Side-chain preferences at a nanobody interface with PatD

A leucine on a helix near the amino terminus of PatD, the heterocyst frequency control protein of cyanobacteria, lay where two loops of a designed nanobody met their target. Glutamines on helices and a loop bearing two aspartates made up much of the surrounding site. All structures and effects on binding described here were computed predictions, and none was measured.

The target sequence was: MLPDLYYQCYQKLSELLKGIQQAATAPEVNPPRLRQNVLAAQQYFQQQIASLDSQDIDPAVESRVRSLQTEISKQFNLLIMDVTFLQAARQPQTLQTRQQQITQRLQTLLSYCEAILSLDKVDKGDKGDKGD

The starting nanobody, numbered sequentially along its chain, was: QVQLQESGGGLVQAGGSLRLSCAASGSTSSIKLMGWYRQAPGKEREFVAGITKVDFIHYADSVKGRFTISRDNDTVYLQMNSLKPEDTAVYYCAASLRSSSFRAEYMAYWGQGTQVTVSS

Folding the sequences together gives this model.
Amino acid sequence: MLPDLYYQCYQKLSELLKGIQQAATAPEVNPPRLRQNVLAAQQYFQQQIASLDSQDIDPAVESRVRSLQTEISKQFNLLIMDVTFLQAARQPQTLQTRQQQITQRLQTLLSYCEAILSLDKVDKGDKGDKGD
Amino acid sequence: QVQLQESGGGLVQAGGSLRLSCAASGSTSSIKLMGWYRQAPGKEREFVAGITKVDFIHYADSVKGRFTISRDNDTVYLQMNSLKPEDTAVYYCAASLRSSSFRAEYMAYWGQGTQVTVSS
């Protein structure tokens, strides 16, 4: 089980990512604004996750949480590169390829957020005990 | 040691506004988050709004869109707009040394409370 603030922070991150995903697939994409929103979401993740006490994480899930956080950080760096290439793109085929890359990376980020948010759904209560 | 002092309570008509303040003093560098809680007569104390040192904010559903929490160093504010009679309560400021939950049982320090009364 994760402390309440972990779930609240990742729920907010998921909302930010879904908003970016909708903007990225819109008929009239705005690459500079999309890049600003991705940077803001990355800064939110870095600031909020660094502020959370790791000593309140259930030891049974600590390694998985830390692994997912590392993957999310890596995907944000790659996503920033993707939106930067989108902003520089001039040809329709290149624009379409960059949008597809951005959409796939956002789906990956959302799946990592969902994996963290689903940790309270593990069978910790399978025998009626939610402790270790 | 940390001391918390609330101010800004009072009597206001429904639809009105109040701004609460909570000044923290003492060993405030150890504070990780602060929050507002309220207790109406005959009811349990409930969470209202909270803010962390990195300005993550969470609101109770009953106050979303009407209340705004903010922070200036070791002082936390609660701007209460569109007040309703059901907002009548003693409002408490609290602080935690852990950035893990806004639940009341995580709070290490509590203020004395300030009365907010909303008349219809």

In the starting model, the target's Leu5 touched Phe56 of the binder's CDR2 loop and Ser100 and Phe102 of its CDR3. Each mutant was built from the best design so far, and all mutations were in the binder.

With isoleucine in place of Phe56, the nanobody was predicted to bind less tightly. The phenyl ring had rested against the target's Leu5, Gln8, Cys9 and Gln48, whereas the mutant could not be placed reliably. A shorter, branched side chain probably could not cover the same surface.

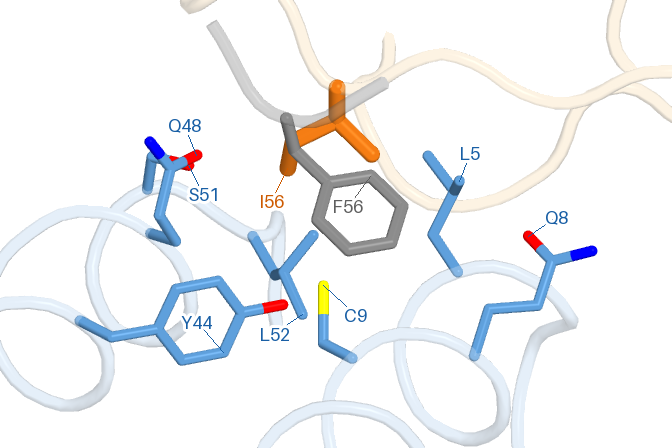
Isoleucine (orange) in place of Phe56 (gray), with target residues including Leu5, Gln8, Cys9 and Gln48 in blue. Only one of the repeated predictions is pictured each time, with dashes for its possible hydrogen bonds; only those that persist from model to model count as bonds in the text.

For asparagine in place of Val54, the computed change in binding was negligible. The backbone hydrogen bond to the target's Gln48 persisted, and packing against its Ser51 became a hydrogen bond. The binder's Ser99 meanwhile lost its bond to the backbone of that serine, perhaps cancelling any gain, and valine was retained.

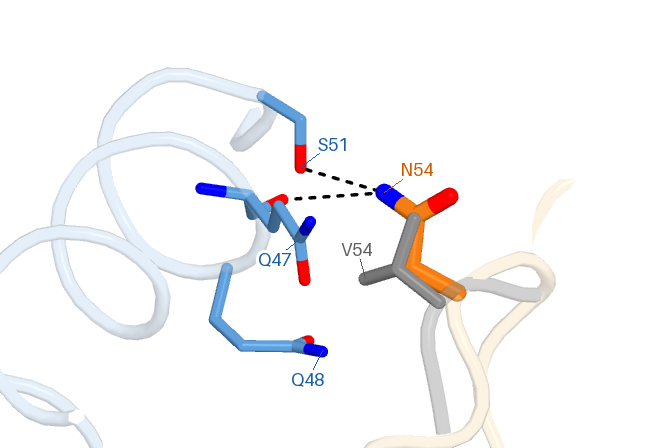
Asparagine in place of Val54, beside the target's Gln47, Gln48 and Ser51.

Introducing tyrosine in place of Phe56 loosened the modelled grip. Although only a hydroxyl was added, no dependable binding mode emerged. The ring's position against the target's Leu5 and Cys9 may have offered that polar group neither room nor a partner.

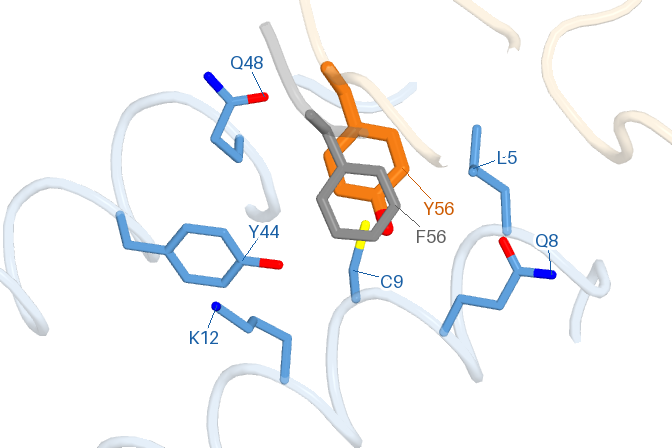
Tyrosine in place of Phe56, near the target's Leu5, Cys9, Lys12 and Tyr44.

With isoleucine in place of Val54, weaker binding was expected. Valine had leaned on the target's Ser51, but the mutant's position was uncertain, and the contacts did not explain why one extra carbon mattered.

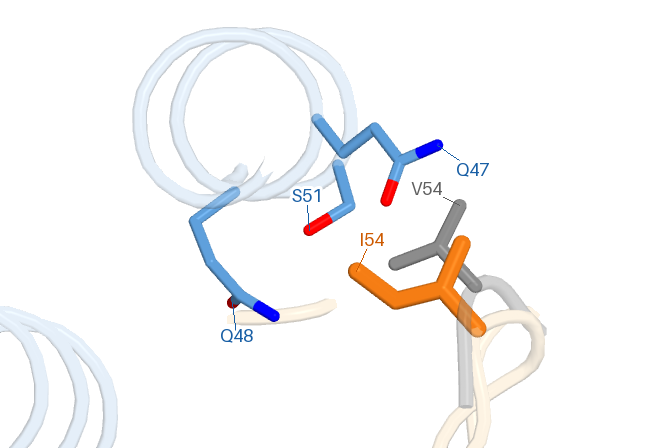
Isoleucine in place of Val54, beside the target's Gln47, Gln48 and Ser51.

Glycine in place of Ser100 brought a large decrease in predicted binding. Serine had touched the target's Pro3, hydrogen-bonded to its Asp56 and paired backbone to backbone with its Leu5. The mutant had no well-defined placement, plausibly because glycine both removed the side chain and made the loop more flexible.

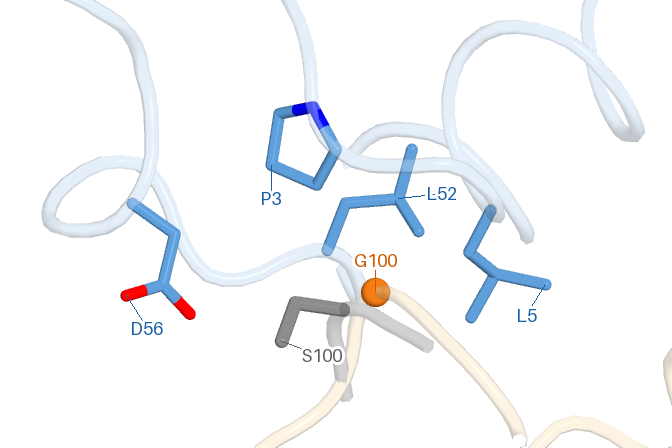
Glycine in place of Ser100, overlaid on the earlier pose near the target's Pro3, Leu5 and Asp56.

Putting asparagine in place of Ser99 improved the modelled grip, and this mutant became the best design so far. Serine had hydrogen-bonded to the target backbone at Ser51 and Asp53. Asparagine still bonded to both target residues, now also engaging the Ser51 side chain, pairing backbones with Asp53 and resting against Leu52. Its longer amide, both a donor and an acceptor, seemed well suited to the exposed polar groups of this loop.

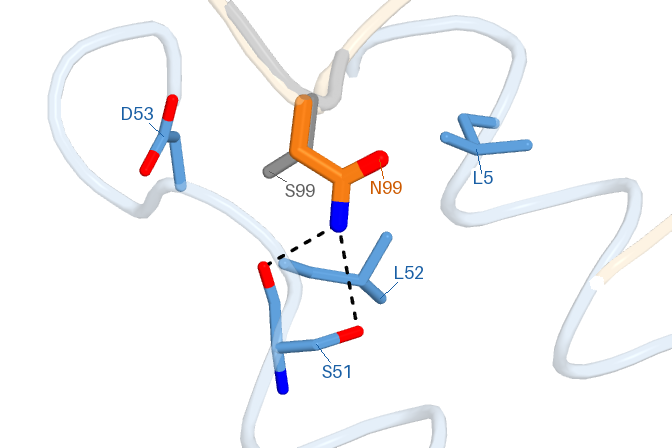
Asparagine in place of Ser99, with the target's Ser51, Leu52 and Asp53.

With asparagine in place of Ser101, the nanobody was predicted to bind far less tightly. The serine hydroxyl had hydrogen-bonded to the target's Asp4, and the mutant yielded no trustworthy complex. An amide can also donate to a carboxylate, so the difficulty was probably size or geometry.

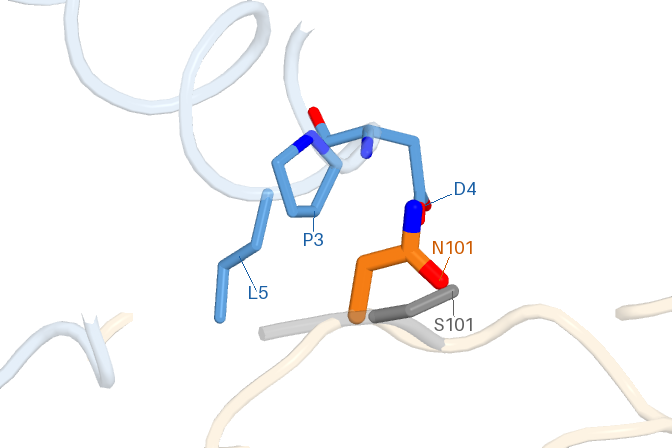
Asparagine in place of Ser101, overlaid on the earlier pose beside the target's Pro3, Asp4 and Leu5.

Alanine in place of His58 produced essentially no change in computed binding. Histidine had touched and hydrogen-bonded to the target's Gln8, which alanine scarcely reached, suggesting that this contact was worth little overall. The mutation was not carried forward.

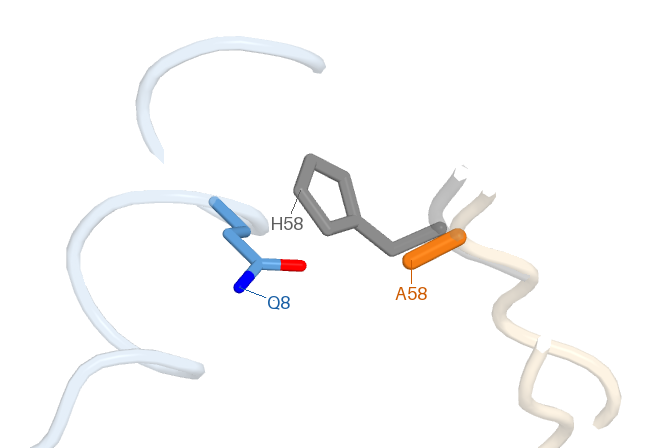
Alanine in place of His58, opposite the target's Gln8.

Combining isoleucine in place of Leu97, serine in place of Arg98 and aspartate in place of Ser100 greatly loosened the predicted grip. Leucine had only grazed the target's Asp53, but arginine had formed a salt bridge, and serine a hydrogen bond, with its Asp56. The mutant could not be positioned with confidence. Removing a positive charge and adding a negative one beside an acidic loop was a likely cause, although no mutation was isolated.

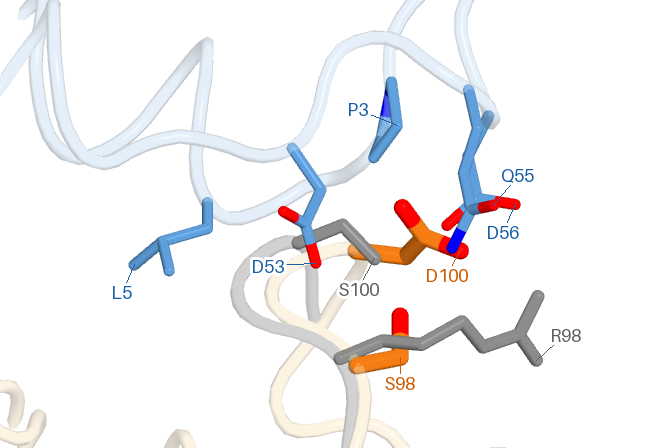
Aspartate in place of Ser100 and serine in place of Arg98, overlaid on the earlier pose near the target's Pro3, Asp53 and Asp56.

With phenylalanine in place of Val54, asparagine in place of Asp55 and tyrosine in place of Ser100, tighter binding was predicted, and all three were kept. Position 54 moved its packing from the target's Ser51 to its Gln47, while position 55 made no lasting contact before or after. Tyrosine gave up serine's hydrogen bonds and lay against the target's Pro3, Asp53 and Ile57. The binder's Leu33, Thr52 and Arg98 gained contacts with the target's Leu5, Gln48 and Asp53, respectively, as its Phe56 lost those with the target's Leu5, Gln8 and Cys9. Added aromatic surface may have outweighed the losses, but the credit could not be divided.

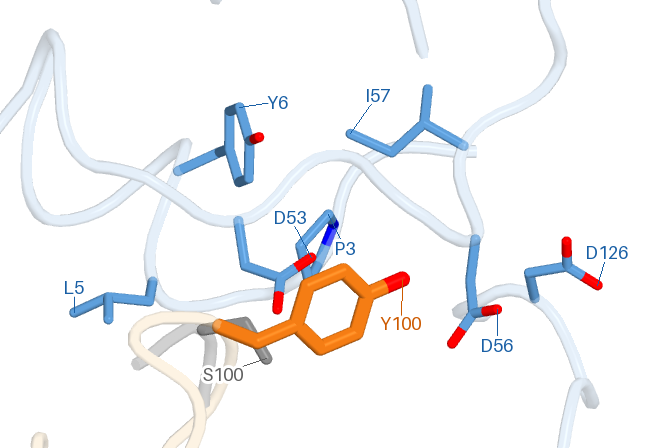
Tyrosine in place of Ser100, among the target's Pro3, Asp53, Asp56 and Ile57.

For leucine in place of Asn99, computed binding fell steeply. Asparagine had by then been hydrogen-bonding to the target's Gln48 as well as its Ser51, and the mutant found no convincing orientation. Leucine is similar in size but nonpolar, which suggested that filling the space was insufficient.

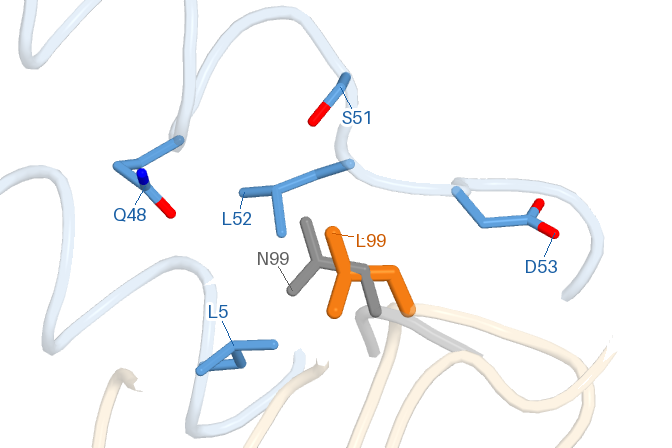
Leucine in place of Asn99, with the target's Gln48, Ser51, Leu52 and Asp53.

Grafting alanine in place of His58 onto the design that now carried Phe54, Asn55 and Tyr100 greatly strengthened its modelled grip, and the mutation was retained. Histidine had touched the target's Leu5 and hydrogen-bonded to its Gln8, whereas alanine only brushed Gln8. The binder's Thr52 and Phe56 gained contact with the target's Leu5 as the binder's Leu33 lost it, and Phe54 reached the target's Gln48. Because the same mutation had earlier been neutral, the smaller side chain probably helped by letting the altered CDR2 settle against the target.

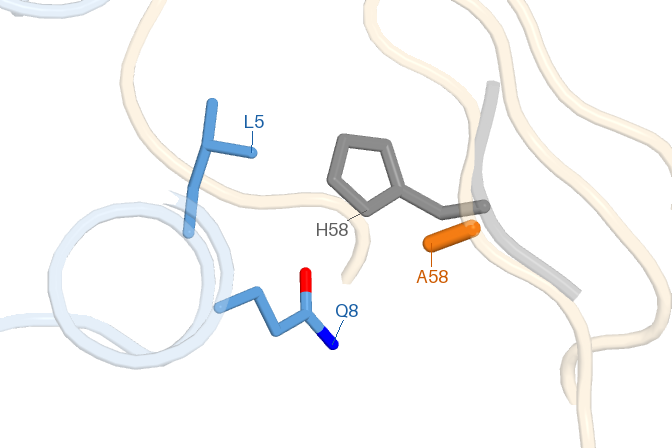
Alanine in place of His58, near the target's Leu5 and Gln8.

With aspartate in place of Phe54 and glutamine in place of both Phe56 and Phe102, much weaker binding was expected. On the target, the first ring had covered Gln47 and Gln48, the second Leu5, Gln8, Cys9, Lys12, Tyr44 and Gln48, and the third Leu5. No reliable complex remained, presumably because so much nonpolar packing was removed, though the individual costs were unknown.

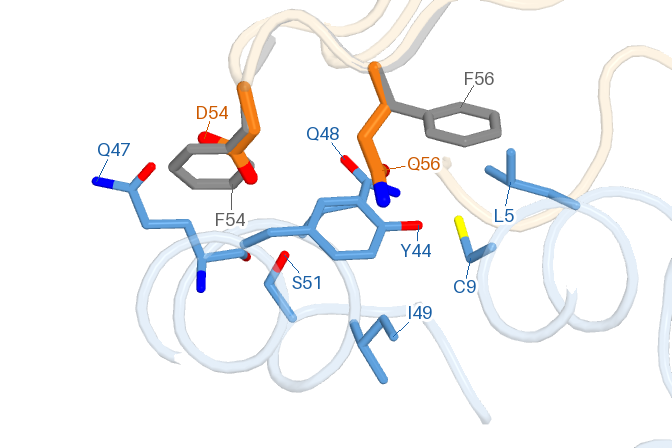
Glutamine in place of Phe56 and aspartate in place of Phe54, overlaid on the earlier pose near the target's Leu5, Tyr44, Gln47 and Gln48.

Tyrosine in place of Arg98 caused a large drop in predicted binding. Arginine had formed salt bridges with the target's Asp53 and Asp56, and the mutant's placement was unresolved. A neutral ring apparently could not replace the positive charge.

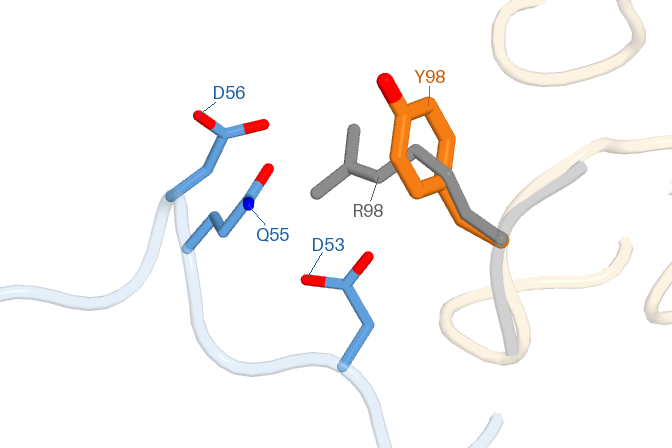
Tyrosine in place of Arg98, overlaid on the earlier pose beside the target's Asp53, Gln55 and Asp56.

Introducing aspartate in place of Asn99 severely weakened the modelled grip. Asparagine had hydrogen-bonded to backbone and side-chain groups of the target's Gln48 and Ser51, while the mutant gave no credible arrangement. Aspartate keeps the shape but, like leucine, cannot donate side-chain hydrogen bonds, and its charge may also have been repelled by the target's Asp53.

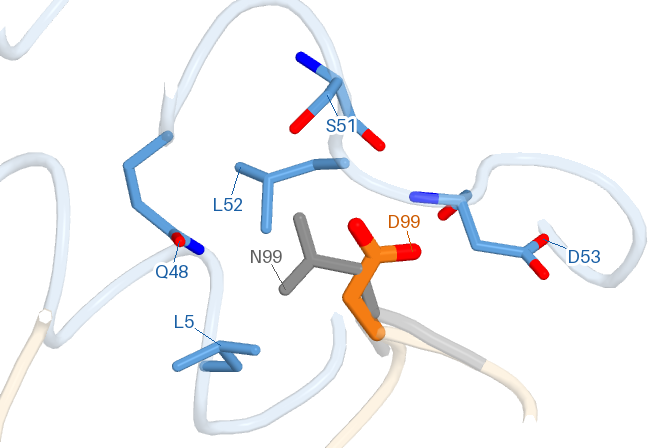
Aspartate in place of Asn99, with the target's Gln48, Ser51, Leu52 and Asp53.

The best design overall carried Phe54, Asn55, Ala58, Asn99 and Tyr100. Its interface was modelled with confidence, and it was predicted to bind far more tightly than the starting nanobody.

Its sequence was: QVQLQESGGGLVQAGGSLRLSCAASGSTSSIKLMGWYRQAPGKEREFVAGITKFNFIAYADSVKGRFTISRDNDTVYLQMNSLKPEDTAVYYCAASLRNYSFRAEYMAYWGQGTQVTVSS

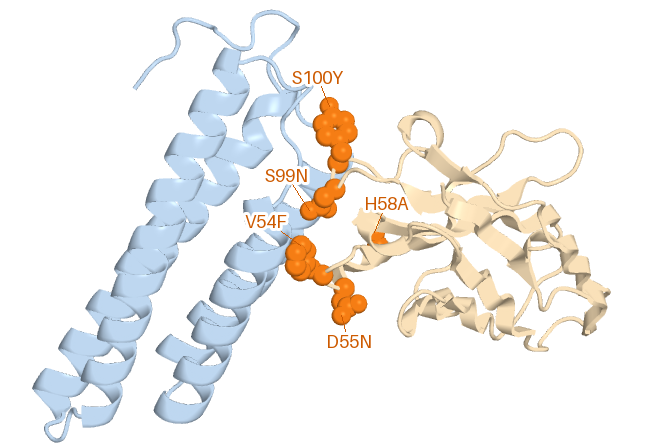
The final complex, with the target pale blue, the binder pale orange and side chains that differ from the start as orange spheres.

The predictions favored a binder that met the target's helices with aromatic rings: Phe56 across the patch around the target's Leu5, Cys9 and Gln48, with Phe54 and Phe102 adding packing. Toward the acidic loop, they favored a positive arginine at binder position 98 and an amide able to donate hydrogen bonds at 99, while a small hydroxyl at 101 suited the target's Asp4. Phe54, Asn55 and Tyr100 were supported only as a group, and alanine at 58 helped only once they were present. The predictions disfavored isoleucine at 54, isoleucine or tyrosine at 56, a neutral residue at 98, leucine at 99, glycine at 100, asparagine at 101, and added negative charge facing the target's aspartates.